Changing a minibinder against cellulose biosynthesis protein BcsS

The target is BcsS from Novosphingobium, possibly a single domain of it: MNRWRRVVLAGMLIAVNACPTPASAQLAGTLSLASNQMFRGESVSRDGPTVSLGLNLDSPEGFYLGASASVAVNGDAARVSTAEQYAGFARRIGETSIEIGAIHRSYERVIDEDYRRGFFEGYVGIVHRRLRARLYVSPDYLRSGPPTYYVDLNARLLSLGPWSLEGHGGLSLIPALQPDGSRKLDRFQDWRLQVSRPVERLLVSTGVSATNYPVYSESGRIRAYAAVMVAF

The starting binder has 74 residues: MTVTAGADADGDVYIYVTDDDDDDVTTIKVDDDDVSPAEVRLATVFANADGDYYLRNNEPGNHTTIYIDVDDDD

Here is the predicted structure of the unmutated complex.
Amino acid sequence: MNRWRRVVLAGMLIAVNACPTPASAQLAGTLSLASNQMFRGESVSRDGPTVSLGLNLDSPEGFYLGASASVAVNGDAARVSTAEQYAGFARRIGETSIEIGAIHRSYERVIDEDYRRGFFEGYVGIVHRRLRARLYVSPDYLRSGPPTYYVDLNARLLSLGPWSLEGHGGLSLIPALQPDGSRKLDRFQDWRLQVSRPVERLLVSTGVSATNYPVYSESGRIRAYAAVMVAF
Amino acid sequence: MTVTAGADADGDVYIYVTDDDDDDVTTIKVDDDDVSPAEVRLATVFANADGDYYLRNNEPGNHTTIYIDVDDDD
């Protein structure tokens, strides 16, 4: 990828995140503490605890934008481990909602030095009752080249009183040209199962997550985690 | 107008609409297939210009919009 394409993409991301907020938009946010921060089945905090802050603005017309950042602690050091900025649009059609948006994600660690630490994704999504699905497409997830695709499925599996059980499945589709000239589609899977409940003003959760191809951590093992969150 | 959401001890989810003019609170029960108590705790509820209610979940890495069906409020 040439230097000018990178400059243009960075400039567009900055411009989107610097756009003035519509006068009627509503501000909200989330503060969370987690024993481990998971992304697509693997740790992005080096298996260390994190404190995260997210903020968003939503307009009555259905536009939204937001940003988040996480600080991870490993040993006696604290550092910004993740940052995300997004903008999108959502609309209800009957019992279903649809959305379209874009996000820039930045993660501090990558196992393979050839992989990018920051990348853009565009997405479309659908929410219908207990099911949420998104398709992400990226020009530079993992590396610059042919687009990558990520299918993101989430479902509420069981609600019993204040308790909720949620499942997640993800499929990463990474086109590659092999050294022998043949074509290969690399396929990575990730999974999560999470139980949560409200406690006063907090949401307390615990879960397990896994991937069969870790990019940010050294193993694709199953990881358990716990989190406490508050929205404001 | 102020719009908030909550869950009762049985796990039923409600939207509360406060009209600033007359201080009345309108309570709207939400279909439990649309929203769970956990989702209400993680989210802020909004009203759009078309009169729909929705939740914005801004959990890092999991920002979603969930529209709420309130058609049956007898």

The site lies mostly on the target's β-strands and their adjoining loops. It offers basic side chains (Arg92, Arg129, Arg130, Arg132, Arg156), a nonpolar patch (Pro198, Leu203, Met229) and a mixed surface around Asn56, Asp58 and Tyr64. The starting binder meets it with helix 1, strands 4 to 6 and nearby loops. All structures and binding outcomes here come from computer prediction rather than measurement.

Mutant 1. The verdict on D32Y, E39A and D71E is a predicted reduction in binding. Binder Glu39, in helix 1, forms salt bridges with target Arg132 and Arg156, which alanine cannot make. Of the two binder loop residues, Asp32 only grazes Arg156 and Asp71 has no lasting contact. The mutant cannot be placed reliably on the target, so its contacts are unknown. Loss of acidic groups near the arginines is a plausible cause, but no change is tested alone. The starting design remains the running best.

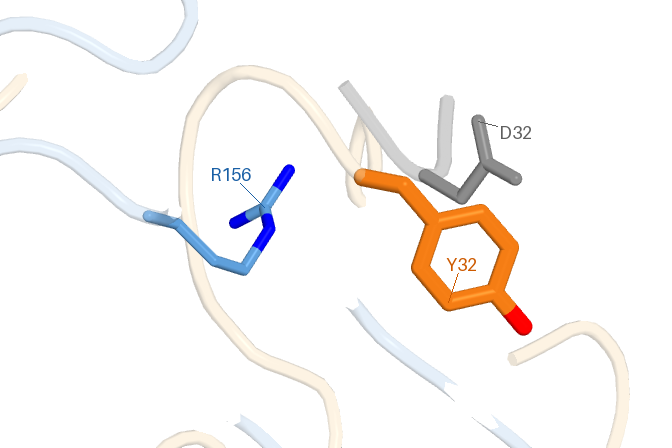
D32Y near target Arg156, with the old side chain in gray, the new one in orange and target residues in blue. Only one of the repeated predictions is pictured each time, with dashes for its possible hydrogen bonds; some don't hold up in repeat predictions, and the text doesn't count them.

Mutant 2. F46Y, N48D and N58H, when compared with the running best, produce tighter predicted binding. In binder strand 4, Tyr46 keeps the phenylalanine's contacts with target Gln26 and Asp58, while Asp48 draws back from target Pro60. The larger shift is in strand 5. Binder Asn58 hydrogen-bonds to target Asn56, Tyr86 and the backbone of Gly54 and Leu55. Its replacement, histidine, lies against target Ala28, Gly29, Thr30 and Asn56, with hydrogen bonds to Gly29 and Thr30. A flat, polar ring may suit these small residues, although the credit belongs to the group. All three changes are carried forward.

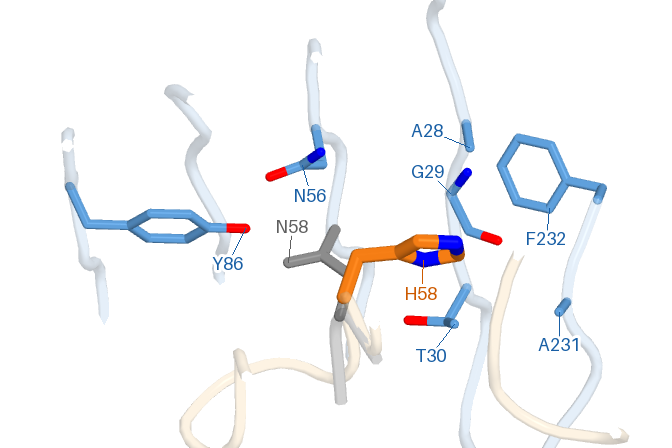
N58H with target Ala28, Gly29, Thr30, Asn56 and Tyr86 among the residues drawn.

Mutant 3. In the A9D, N57R and I68L variant, the bond with the target is predicted to be stronger than in the running best. Binder Asn57 in strand 5 has no steady partner, whereas the long, positive arginine forms a salt bridge with target Glu166. In the binder's loops, Asp9 only skims target Gly161 and Pro162, and Leu68 preserves a backbone hydrogen bond to target Arg92. Binder Glu59 and Pro60 also gain contact with target Thr30. The new charge pair is a likely contributor, though it is not isolated. All three changes are kept.

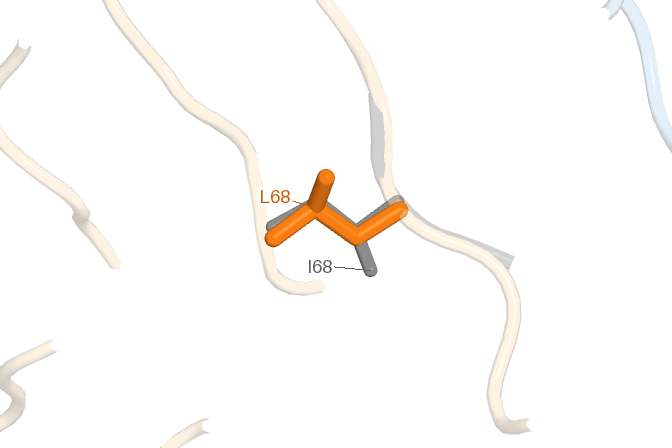
I68L, with no target residue close enough to be drawn.

Mutant 4. The verdict on D23G is improved binding in the model. Neither aspartate nor glycine at this position in binder strand 3 makes steady contact with the target, so the interface does not explain the gain. The change is kept.

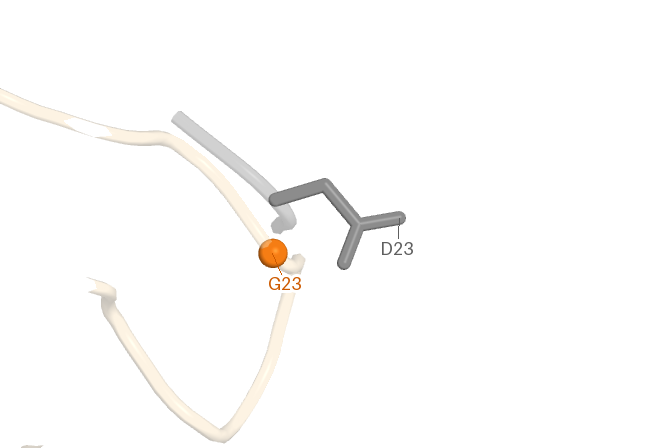
D23G, with no target residue near enough to appear.

Mutant 5. A47L, E59Q and D69N together produce much looser predicted binding than the running best. Binder loop residue Asp69 forms a salt bridge with target Arg92, despite the like charge of target Glu95 nearby. Neutral asparagine retains only a hydrogen bond to Arg92. In binder strand 5, Glu59 rests against target Thr30 and Met229, but glutamine merely brushes Met229. Binder His58 and Pro60 also lose contacts with Thr30, while Leu47 in strand 4 adds only a faint touch on target Pro60. The lost charge pair and the loosening around Thr30 may both matter. The changes are discarded.

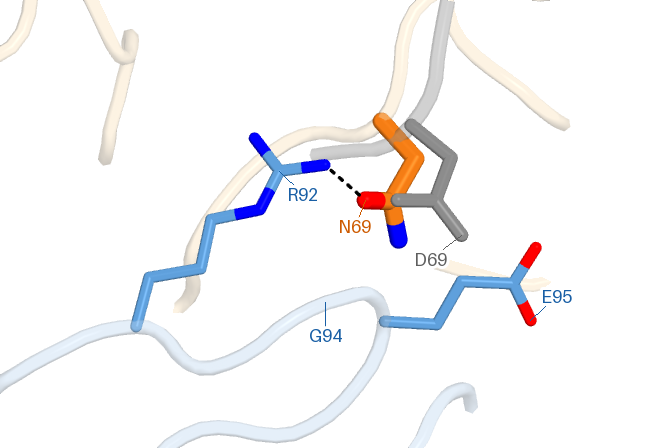
D69N beside target Arg92, Gly94 and Glu95.

Mutant 6. In the A38M, Y67Q and D69R variant, the bond with the target is expected to be far weaker than in the running best, and the model settles on no dependable arrangement. Binder Ala38 in helix 1 sits against target Leu203, where methionine may be too large. Binder Tyr67 in strand 6 covers target Arg92 and Ser97 with a ring that glutamine lacks. D69R puts a positive charge where an acid paired with Arg92. Any of these could be responsible, and none is kept.

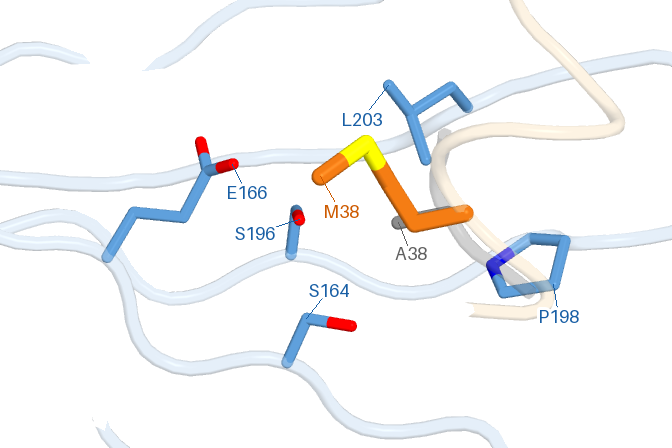
A38M with target Ser164, Glu166, Ser196, Pro198 and Leu203.

Mutant 7. The verdict on D33G, E39G and I66L is a large predicted loss of binding, with no trustworthy placement on the target. Binder loop residue Asp33 makes salt bridges with target Arg129 and Arg130, and glycine can make neither. In the running best, binder Glu39 lies near the like-charged target Glu166. Glycine would remove that repulsion but tends to destabilize helices. Binder Ile66 in strand 6 has no regular partner. Lost charge pairs and added flexibility are reasonable suspects, and the running best stands.

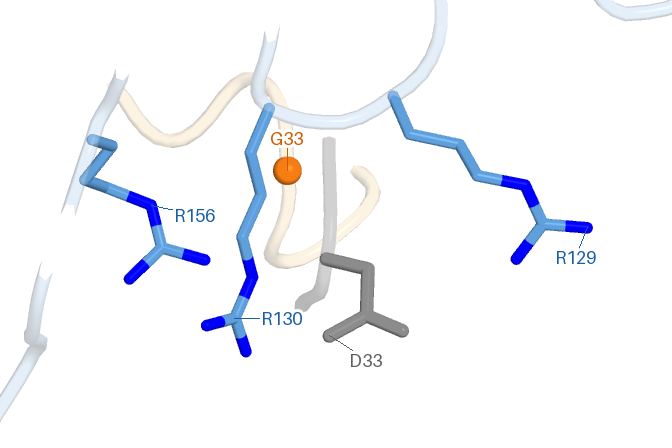
D33G with target Arg129, Arg130 and Arg156.

Mutant 8. R56Y, when compared with the running best, produces far looser binding in the prediction. Binder Arg56 in strand 5 lies along target Asn56, Asp58 and Tyr64 and forms a salt bridge with Asp58. Tyrosine still touches Asp58 and hydrogen-bonds to the backbone of target Ser59, but it carries no charge. Elsewhere, binder Ala49 loses its backbone hydrogen bond to target Pro60, and binder Asp33 its salt bridge to target Arg130. This single change suggests that the charge pair with Asp58 helps seat the binder. Arginine stays.

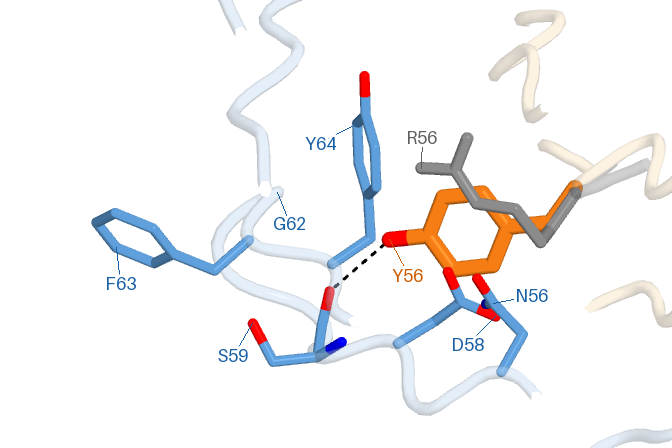
R56Y with target Asn56, Asp58, Ser59, Gly62, Phe63 and Tyr64.

Mutant 9. In the D34Y variant, the modelled bond with the target is stronger than in the running best. Binder loop residue Asp34 makes only glancing contact with target Arg129 and Arg156. Tyrosine settles against Arg129, and its backbone hydrogen-bonds to target Arg132. An aromatic ring offers arginine a broad surface, which probably serves better here than a poorly engaged acid. The gain comes even though binder Arg57 loses its salt bridge to target Glu166 and binder Thr44 leaves target Ala28. The change is carried forward.

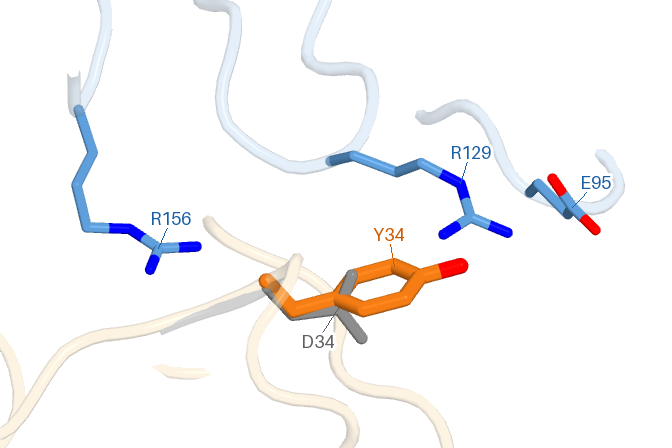
D34Y with target Glu95, Arg129 and Arg156.

Mutant 10. The verdict on E39D, L42Q and A43S is a predicted improvement in binding. In binder helix 1, shortening Glu39 to aspartate moves its salt bridge from target Arg132 to Arg156, with target Glu166 still close. Gln42 keeps the leucine's contacts with target Leu203 and Met229, so a polar side chain can occupy this spot. In binder strand 4, Ser43 just reaches target Ala231, Thr44 regains target Ala28 and hydrogen-bonds to the backbone of target Phe232, and Tyr46 hydrogen-bonds to target Asn56. These additions may outweigh several losses, including binder Tyr34's backbone bond to Arg132. All three changes are kept, with their separate shares unknown.

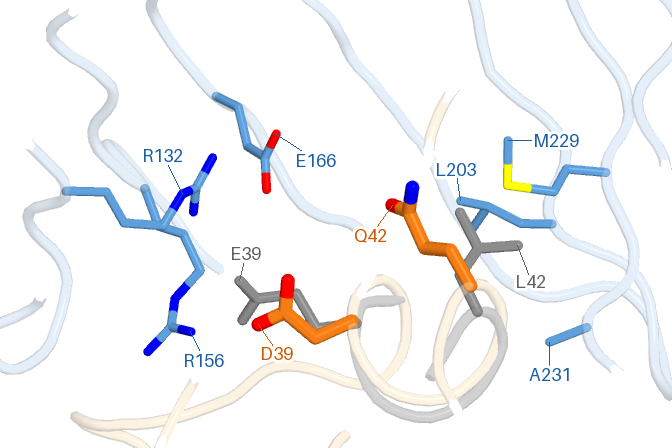
L42Q and E39D with target Arg132, Arg156, Glu166, Leu203, Met229 and Ala231.

Mutant 11. V35I, Q42I and Y46L produce looser computed binding than the running best. Binder loop residue Val35 makes a backbone hydrogen bond to target Arg156, which isoleucine only brushes. Binder Ile42 keeps the contacts with target Leu203 and Met229. Binder Leu46 touches target Gln26 and Asp58 but lacks a hydroxyl to bond with target Asn56. Binder Asp33 also loses its salt bridge to target Arg129, and binder Ser36 its hydrogen bond to target Ser164. The greasier side chains appear not to repay these polar losses, and they are dropped.

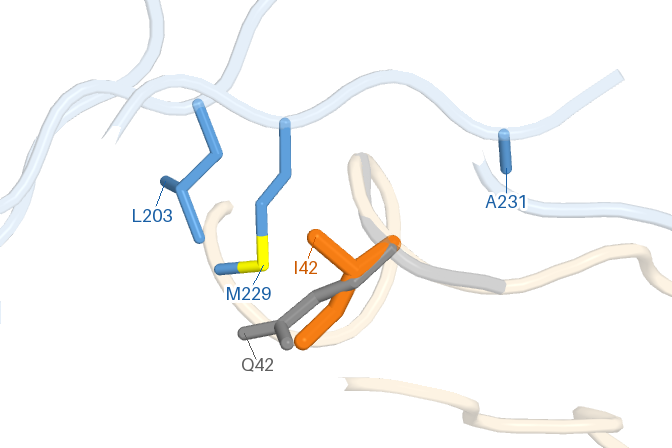
Q42I with target Leu203, Met229 and Ala231.

Mutant 12. In the G6E, E59P and V70E variant, the bond with the target is predicted to be about as strong as in the running best. Binder positions 6, in strand 1, and 70, in a loop, have no steady contact before or after. Binder Glu59 by now only grazes target Arg192 and Met229, whereas proline nestles against target Ser68 and Tyr86 and makes a backbone hydrogen bond to target Thr30. Hydrogen bonds from binder Val35, Ser36 and Tyr46 disappear, so gains and losses may cancel. The running best is retained.

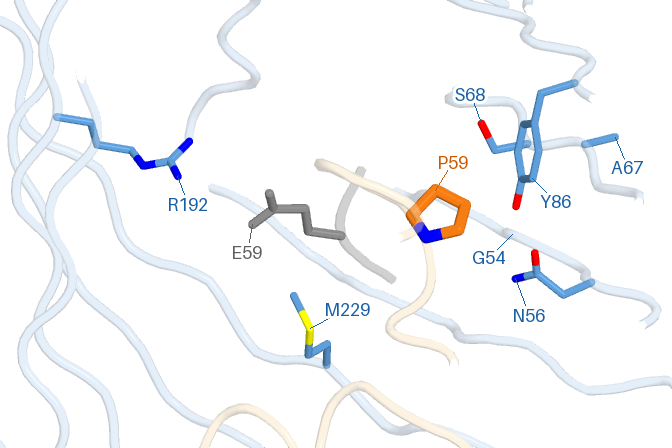
E59P with target Asn56, Ser68, Tyr86, Arg192 and Met229 among the residues drawn.

Mutant 13. The verdict on D9M is essentially unchanged predicted binding. In this binder loop, aspartate skims target Gly161 and Pro162, and methionine adds only a slight touch on target Arg197. The position seems too peripheral for either chemistry to matter much. Asp9 stays.

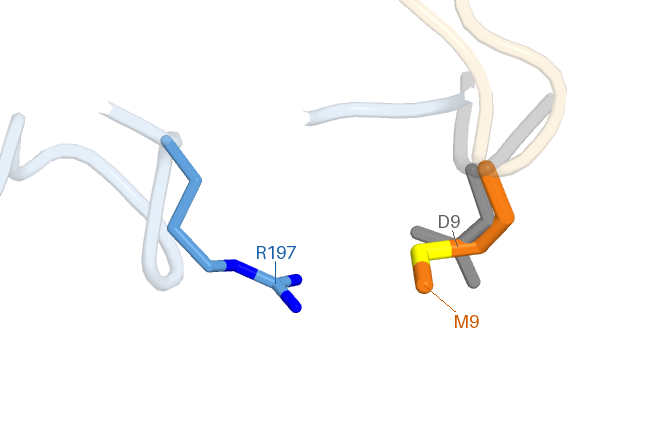
D9M near target Arg197.

Mutant 14. V35L, when compared with the running best, produces roughly equivalent modelled binding. Like isoleucine, leucine in this binder loop gives up the backbone hydrogen bond to target Arg156. Meanwhile binder Glu59 gains a salt bridge with target Arg192, and binder Ile66 and Tyr67 meet target Val127 and Ala90, respectively. The backbone bond therefore seems replaceable, and its loss alone may not explain mutant 11. Val35 stays.

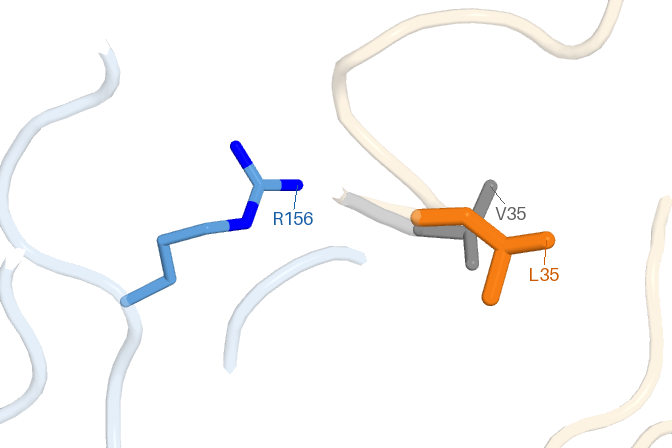
V35L near target Arg156.

Mutant 15. In the R56Y variant, now made on the updated binder, the predicted bond with the target is far weaker than in the running best. This time the tyrosine lies against target Asn56, Asp58 and Tyr64 and hydrogen-bonds to target Tyr86. It is well surrounded, yet it again lacks the salt bridge to Asp58. The same result in two backgrounds points to arginine's charge as the important feature. The change is discarded.

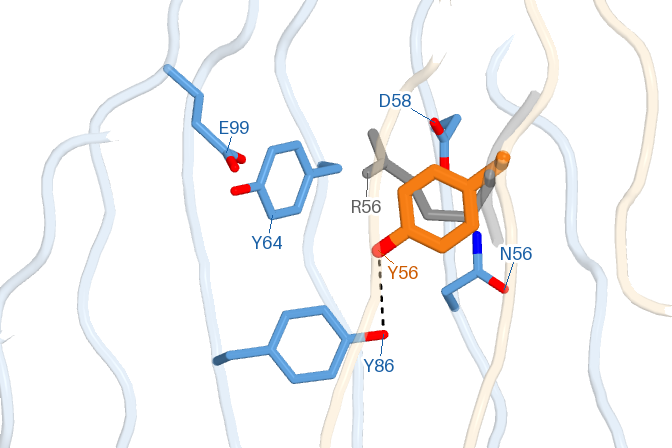
R56Y with target Asn56, Asp58, Tyr64, Tyr86 and Glu99.

The best design overall is mutant 10, which carries A9D, D23G, D34Y, E39D, L42Q, A43S, F46Y, N48D, N57R, N58H and I68L. Its interface is modelled with confidence, and it is predicted to bind far better than the start: MTVTAGADDDGDVYIYVTDDDDGDVTTIKVDDDYVSPADVRQSTVYADADGDYYLRRHEPGNHTTIYLDVDDDD

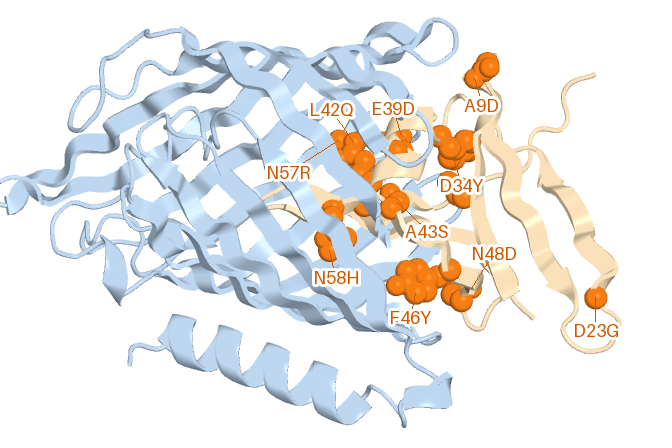
The whole final complex, with the target in pale blue, the binder in pale orange and side chains that differ from the start as orange spheres.

The predictions favor a binder that answers this target's charges at specific places. The clearest evidence, from single changes, supports arginine at binder position 56, facing target Asp58, and tyrosine at position 34, against target Arg129. Grouped changes suggest keeping acids at binder positions 33, 39 and 69, opposite target Arg129 and Arg130, Arg156, and Arg92, respectively. They also support binder Arg57 near target Glu166, binder His58 over target Thr30, and binder Tyr46 with its hydroxyl toward target Asn56.

The target's nonpolar patch is covered by binder Pro37, a small Ala38, the long Arg41 and Gln42, while binder His63 and Tyr67 lay their rings against target Tyr123 and Arg92, respectively. Positions 9 and 35 tolerate the single substitutions Met and Leu, and glycine is favored at 23 for reasons the contacts do not reveal. The predictions argue against removing or reversing paired charges, and against trading hydrogen-bonding side chains for hydrophobic ones, since even a snugly fitted side chain may not make up for a lost salt bridge.